Mutating a minibinder against dichloromethane dehalogenase

The target is dichloromethane dehalogenase from Gammaproteobacteria.

Target sequence: MYTLWIANKNYSSWSLRPWILLKTLQIPFEENLCYFENGKSSHEKFQRFSPSGQVPCLIDGNLTIWDSLAICEYVAEDFPQAWPKEKQARAWARCASAEMHSGFTALRQQCPMNITRCEALPEISHELQANLNRLQQLWQEGFDRFGGPWLSGKEFTTVDAFFVPVASRIHSYQLPVNTQAKQWVENILALPAMQEWQNSASQEPQIEH

Starting binder sequence: RRRRIRERDLELLLRALEDPDALNDEFFAALGSLDGELFDELVRAAERRFPGQPGKIKDLKMLYKGKIIDAFYG

Backbone model:
């Protein structure tokens, strides 16, 4: 039985990634929700269960996995449907997930995840537009090579889970993307697990500032 | 006695509310260095500079919240 430590569902994009993978693949786990500290670092609080002082963090018996991508790879050892079965799709999915894991800085900084927001961004910077262009190019490659409707083929996998926070950003900030990207965003938002996350997030205390 | 934001940082932070291309690494570093008291000073300065533009204040608070969550919470 896995235990997954996560933080505020309204804001924690990193927590959402392994959480939605486990939920959508119907992999059993216990959810432990640990809210961020108000006005100070949560690092010390989270160190009680996470070596890095960060979330998400997966516990499996005596094993602790403290990185969102590492969690998905760890889970895939027992649940290989977490990645595409076909080798070429799986290699692409891993590269795309790694690119999302380490990149898209303008998108992350200028459009922080806020599940309950529904308001257009007033202007799009050149760097944000470049992120959106790369995002659409990357997603289009996946659809073209593997046939959709998901990024690496007919099944939802880790690569889709890694881009779920981007689907939320596109929706919350009304970011301009092409028709096929919009369809994928709609597919993500229609997931029962995503609707569950959104409902829970709407009931959370808001971080004020 | 209220602490003050450096004049250079204040101008950099306020300019970004008019020019989305100023939302760069320097902007986010300056924004993330502010505690709540200094951020309240920034909000007051933005209100003085952009009277009648509550949307700019809302955007500033959104960016700060996002940066602080990343800086404090991972």
């Amino acid at each position: 039985m896995y235990t997954l430590w996560i933080a505020n569902k309204n804001y924690s994009s990193w927590s959402l990634r392994p959480w939605i993978l486990l939920k959508t693949l119907q992999i059993p786990f216990e959810e432990n929700l640990c809210y961020f500290e108000n006005g100070k670092s949560s690092h010390e609080k989270f160190q009680r269960f996470s070596p890095s002082g960060q979330v998400p963090c997966l516990i499996d018996g005596n094993l602790t996995i403290w990185d969102s991508l590492a969690i998905c790879e760890y889970v895939a050892e027992d649940f290989p449907q977490a990645w595409p079965k076909e080798k070429q799709a799986r290699a692409w999915a891993r590269c795309a997930s790694a690119e999302m894991h380490s990149g898209f800085t303008a998108l992350r900084q200028q459009c922080p995840m806020n599940i309950t927001r529904c308001e257009a961004l007033p202007e799009i910077s050149h760097e944000l537009q470049a992120n959106l262009n790369r995002l659409q190019q990357l997603w289009q490659e996946g659809f073209d090579r593997f046939g959709g409707p998901w990024l690496s083929g007919k099944e939802f996998t880790t690569v889709d889970a890694f881009f779920v926070p981007v689907a939320s950003r596109i929706h919350s900030y009304q970011l301009p993307v092409n028709t096929q990207a919009k369809q994928w965003v709609e597919n993500i938002l229609a997931l029962p697990a995503m609707q569950e996350w959104q409902n829970s997030a709407s009931q959370e205390p808001q971080i004020e500032h | 006695r209220r602490r003050r934001i450096r004049e250079r940082d204040l101008e950099l932070l306020l300019r970004a509310l008019e020019d989305p291309d100023a939302l760069n690494d320097e902007f986010f570093a300056a924004l993330g260095s502010l505690d709540g008291e200094l951020f309240d000073e920034l909000v007051r300065a933005a209100e003085r500079r952009f009277p009648g533009q509550p949307g700019k204040i809302k955007d500033l608070k959104m960016l700060y919240k996002g940066k602080i969550i990343d800086a404090f919470y991972g």

All structures and binding effects described here are computed predictions, not measurements.

What is the call on a binder candidate with D21V, L23F and Y64R: keep, cut, or indifferent? Cut; predicted binding worsens sharply. In the parent sequence, the best design so far, Asp21 hydrogen bonds to target His126, Leu23 meets target Gln110, and Tyr64 rests against target His209. The candidate cannot be placed reliably on the target, so contacts cannot show which mutation is responsible.

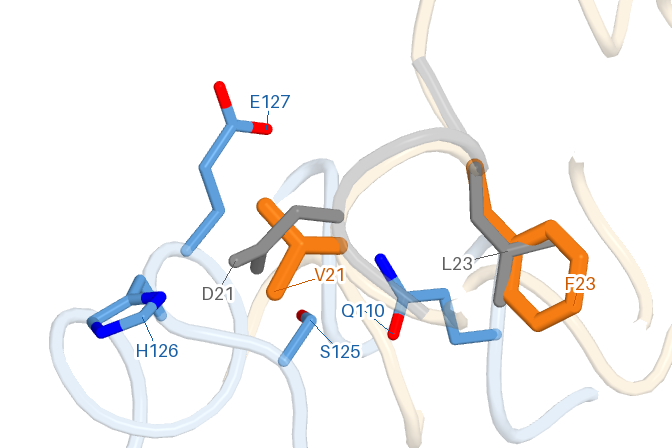
D21V and L23F overlaid on the parent's pose, with old side chains gray, new ones orange, and target residues, including Gln110 and His126, blue. In every panel, a dashed line is a polar contact in that particular model; the text follows the consensus of the predictions, so the two can differ.

Does D59L make a better binder, a worse binder, or an equivalent one? A better binder, as modelled, and it becomes the parent sequence. In the binder's fourth helix, Asp59 only grazes target Pro122, whereas leucine settles against it. A nonpolar side chain probably suits the proline ring better than a carboxylate does.

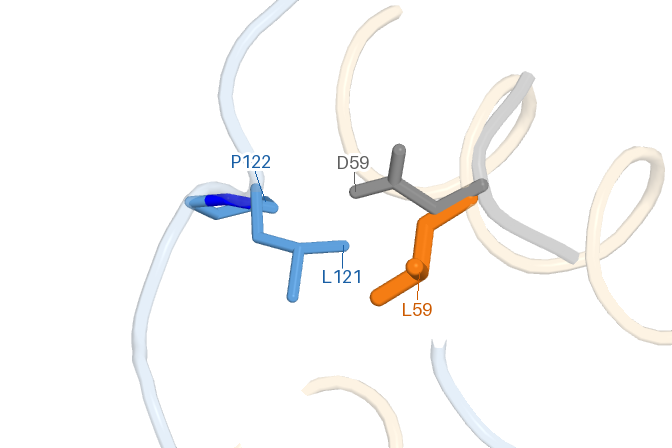
D59L beside target Leu121 and Pro122.

Is there any binding benefit from G74R? Yes, a predicted benefit, and the mutation is carried forward. The binder's terminal glycine makes backbone hydrogen bonds to target Ser13, Arg17 and Arg108. With arginine the binder shifts: this backbone now bonds to target Val55 and Ser68, and the side chain forms a salt bridge with target Asp67. Binder Ala71 and Phe72 also gain contacts, so the benefit may owe more to a reseated tail than to the charge.

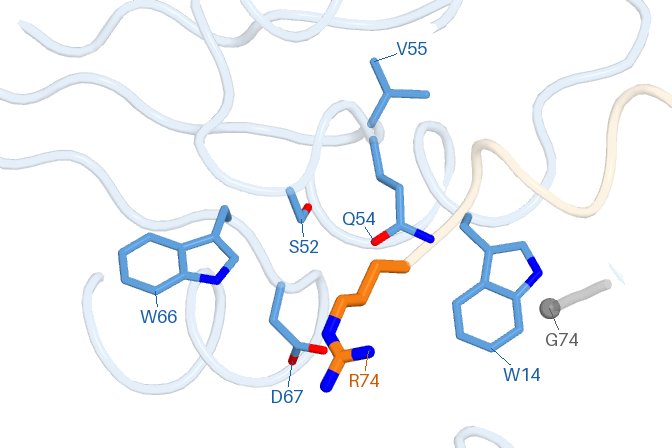
G74R near target Gln54, Val55 and Asp67, with the old binder overlaid on the new pose.

What does K65I do to the binder's affinity? Nothing meaningful; predicted affinity holds steady, and the parent sequence keeps lysine. In the fourth helix, binder Lys65 lies against target Tyr11 and Ile207 and hydrogen bonds to both. Isoleucine loses those bonds but keeps the packing, which suggests that the hydrocarbon part of lysine does much of the work.

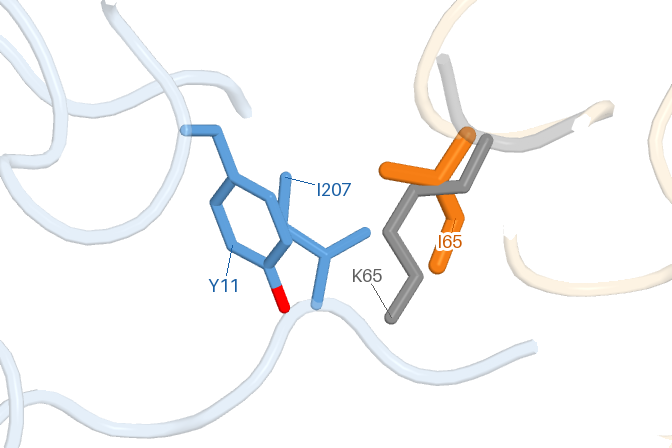
K65I with target Tyr11 and Ile207.

Is M62E expected to strengthen, weaken or preserve binding? It preserves binding, by this estimate, and is not adopted. Binder Met62, also in the fourth helix, touches target Pro112 and Tyr173, while glutamate instead hydrogen bonds to target Asn114. The polar contact appears to be an even trade for the nonpolar ones.

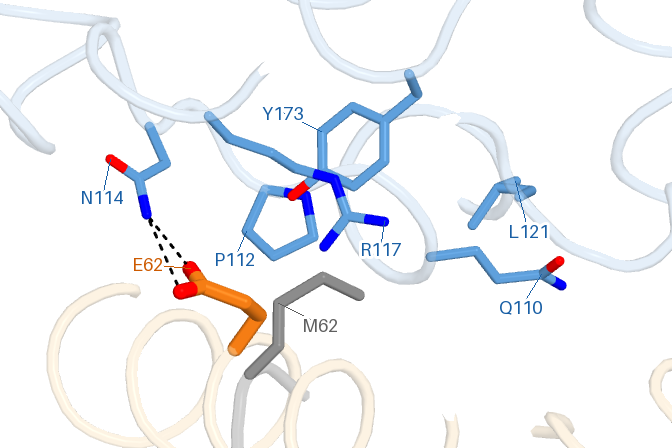
M62E among target Pro112, Asn114, Arg117 and Tyr173.

Is it correct that Y73E outperforms the parent sequence? Yes, it is predicted to bind better, and it becomes the new parent. In the binder's tail, Tyr73 hydrogen bonds to the backbone of target Tyr11 and Ser12. Glutamate stays against target Trp14 and Phe36, but bonds to the target's Ser12 side chain and the backbone of Ser13 and Trp14. Those last two residues begin a helix, where free backbone NH groups are likely to welcome a negative charge.

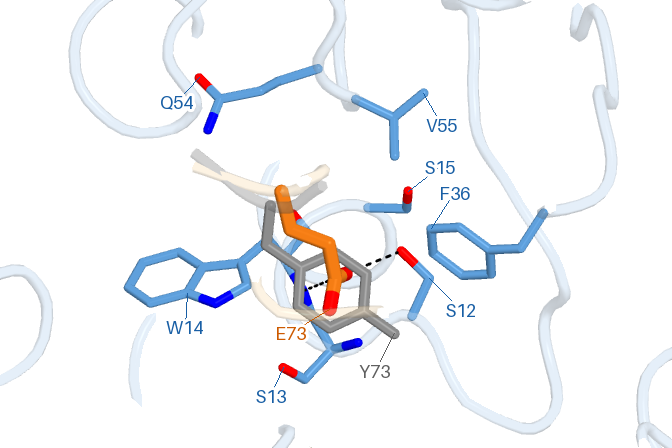
Y73E with target Ser12, Ser13, Trp14 and Phe36.

Keep, cut, or indifferent: where does L23I fall? Indifferent; modelled binding is flat, so leucine stays. Both residues at this binder loop position lean on target Gln110 and hydrogen bond to it through the backbone. Moving the branch in a nonpolar side chain seems to matter little here.

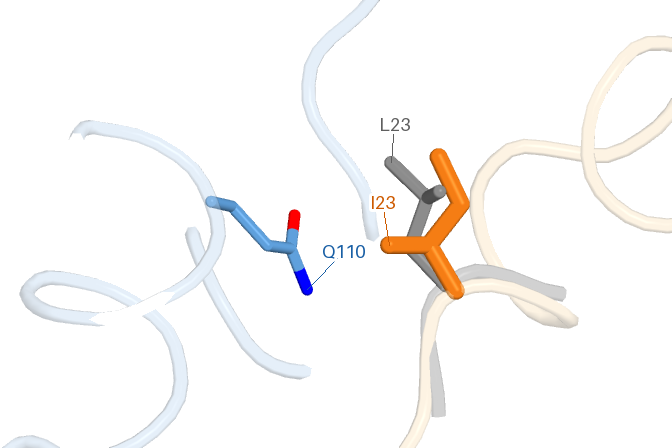
L23I beside target Gln110.

How does E73R rate: better, worse, or equivalent? A far worse binder in the prediction, so glutamate remains. Arginine in the binder's tail bonds to target Ser13, but gives up glutamate's bonds to target Ser12 and the backbone at the start of the helix. It also sits close to target Arg169. Charge repulsion and the loss of a good hydrogen bond acceptor plausibly both contribute.

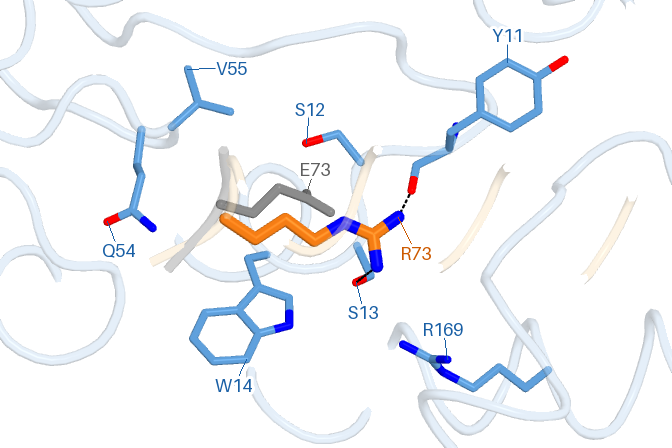
E73R with target Ser12, Ser13, Trp14 and Arg169.

Does any binding benefit come from combining F39M, K58R and G66E? None. The set is a large predicted liability and is dropped. In the binder's third helix, Met39 loses the contact phenylalanine has with target His209. In the fourth, Arg58 retains lysine's salt bridge to target Glu119, while Glu66 presses on target Pro112, which glycine hardly reaches. Lost aromatic packing or a charge beside proline could be costly, but neither is tested alone.

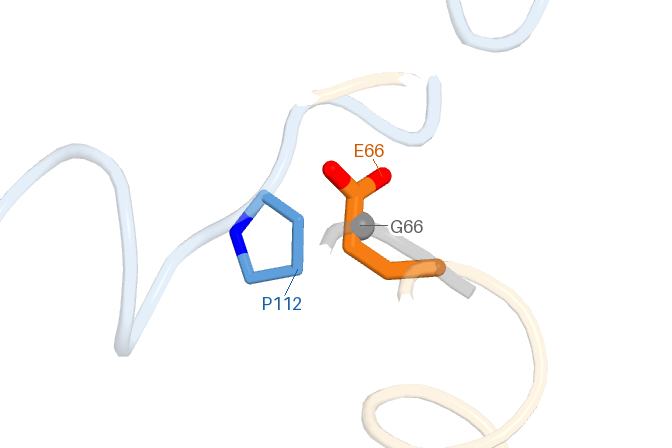
G66E next to target Pro112.

How does D21Y affect affinity for the target? It lowers predicted affinity greatly, and the parent sequence stands. Binder Asp21 sits in a loop against target Ser125 and His126, hydrogen bonding to the latter's backbone. With tyrosine, no dependable binding arrangement emerges. There are no new contacts to interpret, though a bulky ring may be unable to replace a short hydrogen bond acceptor.

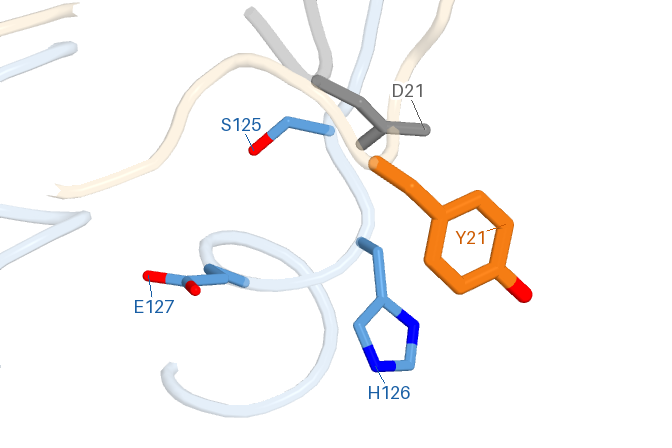
D21Y with target Ser125, His126 and Glu127.

Would Y64N, G66N and R74H together strengthen, weaken or preserve binding? They weaken it severely, by this prediction, and none is kept. Binder Asn64 replaces tyrosine's packing against target His209 with a hydrogen bond to its backbone, and binder Asn66 reaches target Pro112 more fully than glycine. Binder His74 keeps arginine's backbone bonds, but its link to target Asp67 is a hydrogen bond instead of a salt bridge. The loss cannot be assigned to any one mutation.

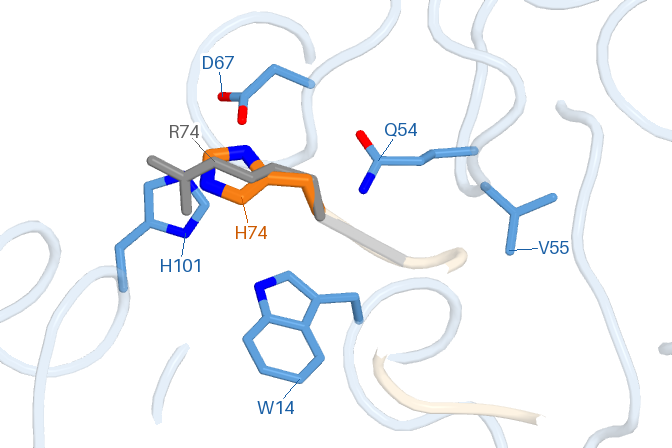
R74H with target Val55, Asp67 and His101.

Is it fair to say that a candidate with R8A, L59Y and F72Y outperforms the parent sequence? Yes, its computed binding is better, and all three mutations are carried forward. Binder position 8, in the first helix, has no lasting target contact either way. Binder Leu59 by now only brushes target Leu121, whereas tyrosine lies against the target's Leu121 and Tyr173 and bonds to its Gln110 backbone. Binder Tyr72 keeps phenylalanine's place among target Phe36, His43 and Phe46, adding hydrogen bonds to target Ser41 and Ser42. Both tyrosines plausibly help, but their shares are unknown.

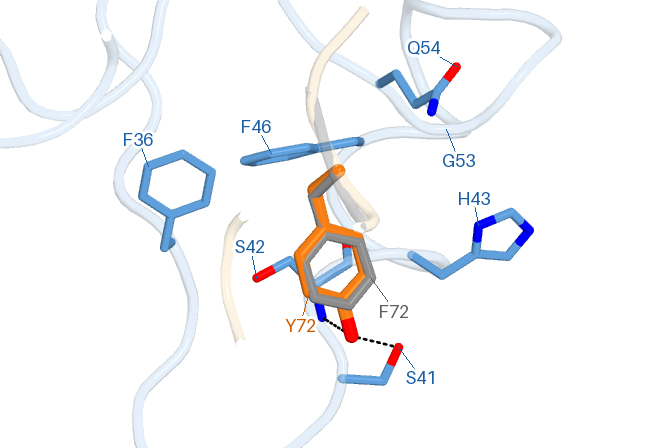
F72Y among target Phe36, Ser41, Ser42, His43 and Phe46.

What is the call on R74Y: keep, cut, or indifferent? Indifferent; predicted binding is level, and arginine stays. Tyrosine at the binder's end gives up the salt bridge, but rests against target Trp14, Asp67 and His101 and retains the backbone bonds to target Val55 and Ser68. Positive charge therefore seems dispensable when a large side chain supplies other contacts.

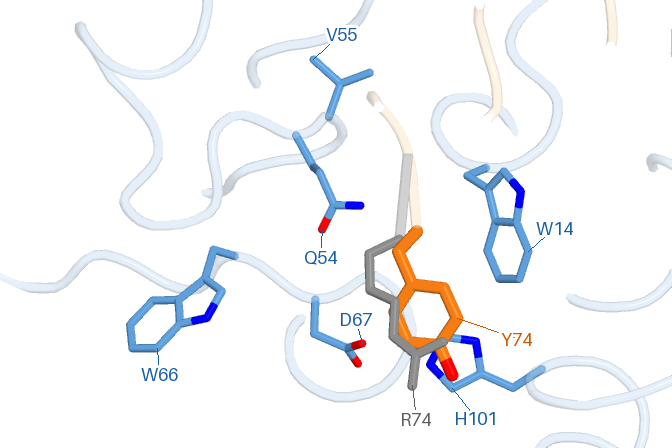
R74Y with target Trp14, Asp67 and His101.

Is a candidate with Y59D, Y72R and E73Y better, worse, or equivalent? A much worse binder, as modelled, and it is discarded. The binder shifts, and its Asp59 and Arg72 only skim target Pro122 and Ser41 respectively, losing the tyrosines' packing and hydrogen bonds. Binder Tyr73 touches target Phe36 but makes none of glutamate's bonds. Several anchors appear to go at once, so no single mutation takes the blame.

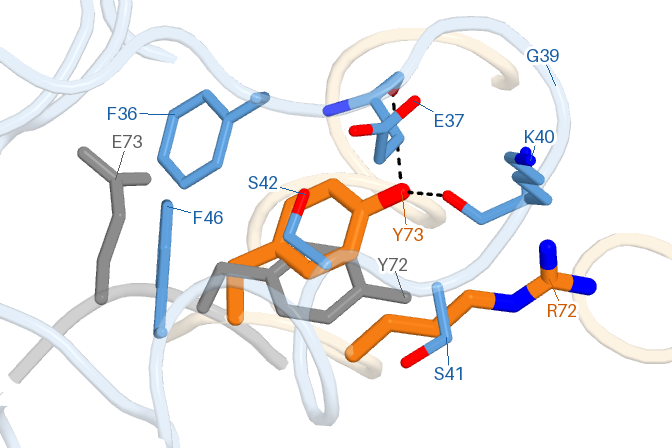
E73Y and Y72R near target Phe36, Ser41 and Phe46, with the old binder overlaid on the new pose.

Does F28K offer any binding benefit? None. It is a predicted liability, and phenylalanine is retained. In the binder's second helix, Phe28 spans target Gln109 and Gln110. Lysine hydrogen bonds to the first but leaves the second, and binder Leu23 also loses its backbone bond to target Gln110. The broad ring probably supports this patch better than a flexible, charged chain.

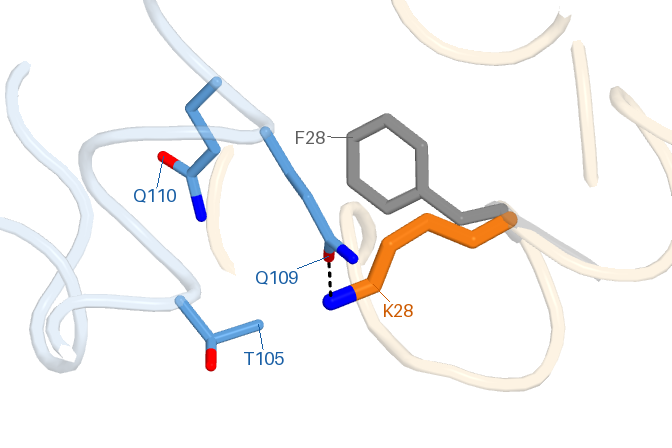
F28K with target Thr105, Gln109 and Gln110.

What happens to affinity with D40Q? Nothing meaningful; computed affinity holds steady, and the parent sequence is unchanged. At this position in the binder's third helix, aspartate and glutamine both make only glancing contact with target His209, so the charge appears to matter little.

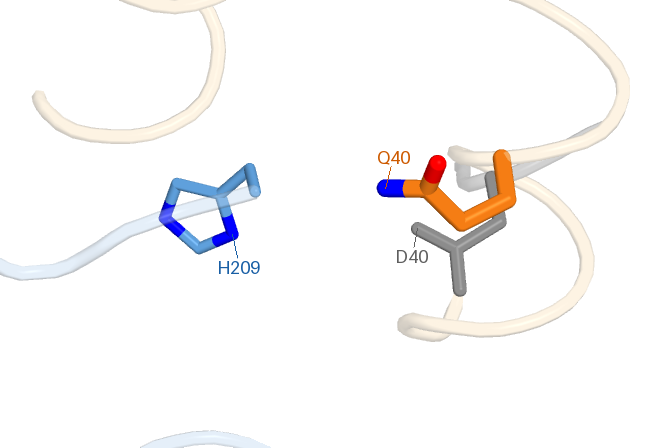
D40Q near target His209.

Is L23N likely to strengthen, weaken or preserve binding? It weakens binding, by the computed estimate, and is not adopted. Like leucine, asparagine in this binder loop touches target Gln110 and makes a backbone hydrogen bond to it, so the contacts do not explain the decline. Since isoleucine is tolerated, a nonpolar side chain may help hold the loop in shape.

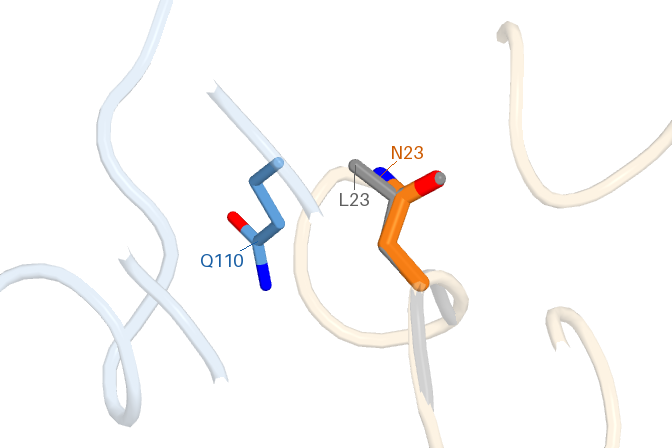
L23N beside target Gln110.

The best design overall carries R8A, D59Y, F72Y, Y73E and G74R relative to the start. It is predicted to bind far better than the starting binder, and its interface is modelled with confidence.

Final binder sequence: RRRRIREADLELLLRALEDPDALNDEFFAALGSLDGELFDELVRAAERRFPGQPGKIKYLKMLYKGKIIDAYER

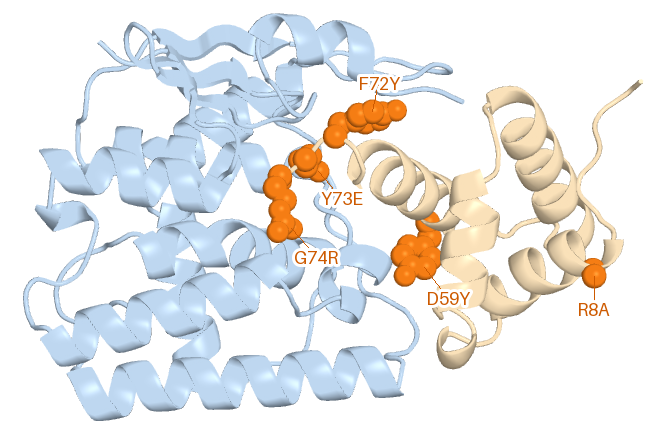
The final complex, with the target pale blue, the binder pale orange, and side chains that differ from the start as orange spheres.

The predictions favor a binder whose tail is closely fitted to this target. Binder position 73 prefers glutamate, which accepts hydrogen bonds around target Ser12, Ser13 and Trp14. Position 74 does well with arginine or tyrosine, its backbone paired with target Val55 and Ser68. Position 72 holds an aromatic ring beside target Phe36 and Phe46, and position 59 prefers a larger, uncharged side chain to aspartate, although tyrosine at those two sites is supported only as part of a combination.

Elsewhere on the binder, the predictions favor keeping Asp21 against target His126, and leucine or isoleucine at 23 together with Phe28 around target Gln110. Binder positions 40, 62 and 65 tolerate the substitutions tried. The mutations to avoid are arginine at 73, tyrosine at 21, asparagine at 23 and lysine at 28. Replacing binder Phe39, Tyr64 or Gly66 also calls for caution, though the predicted losses there come only from combined mutations.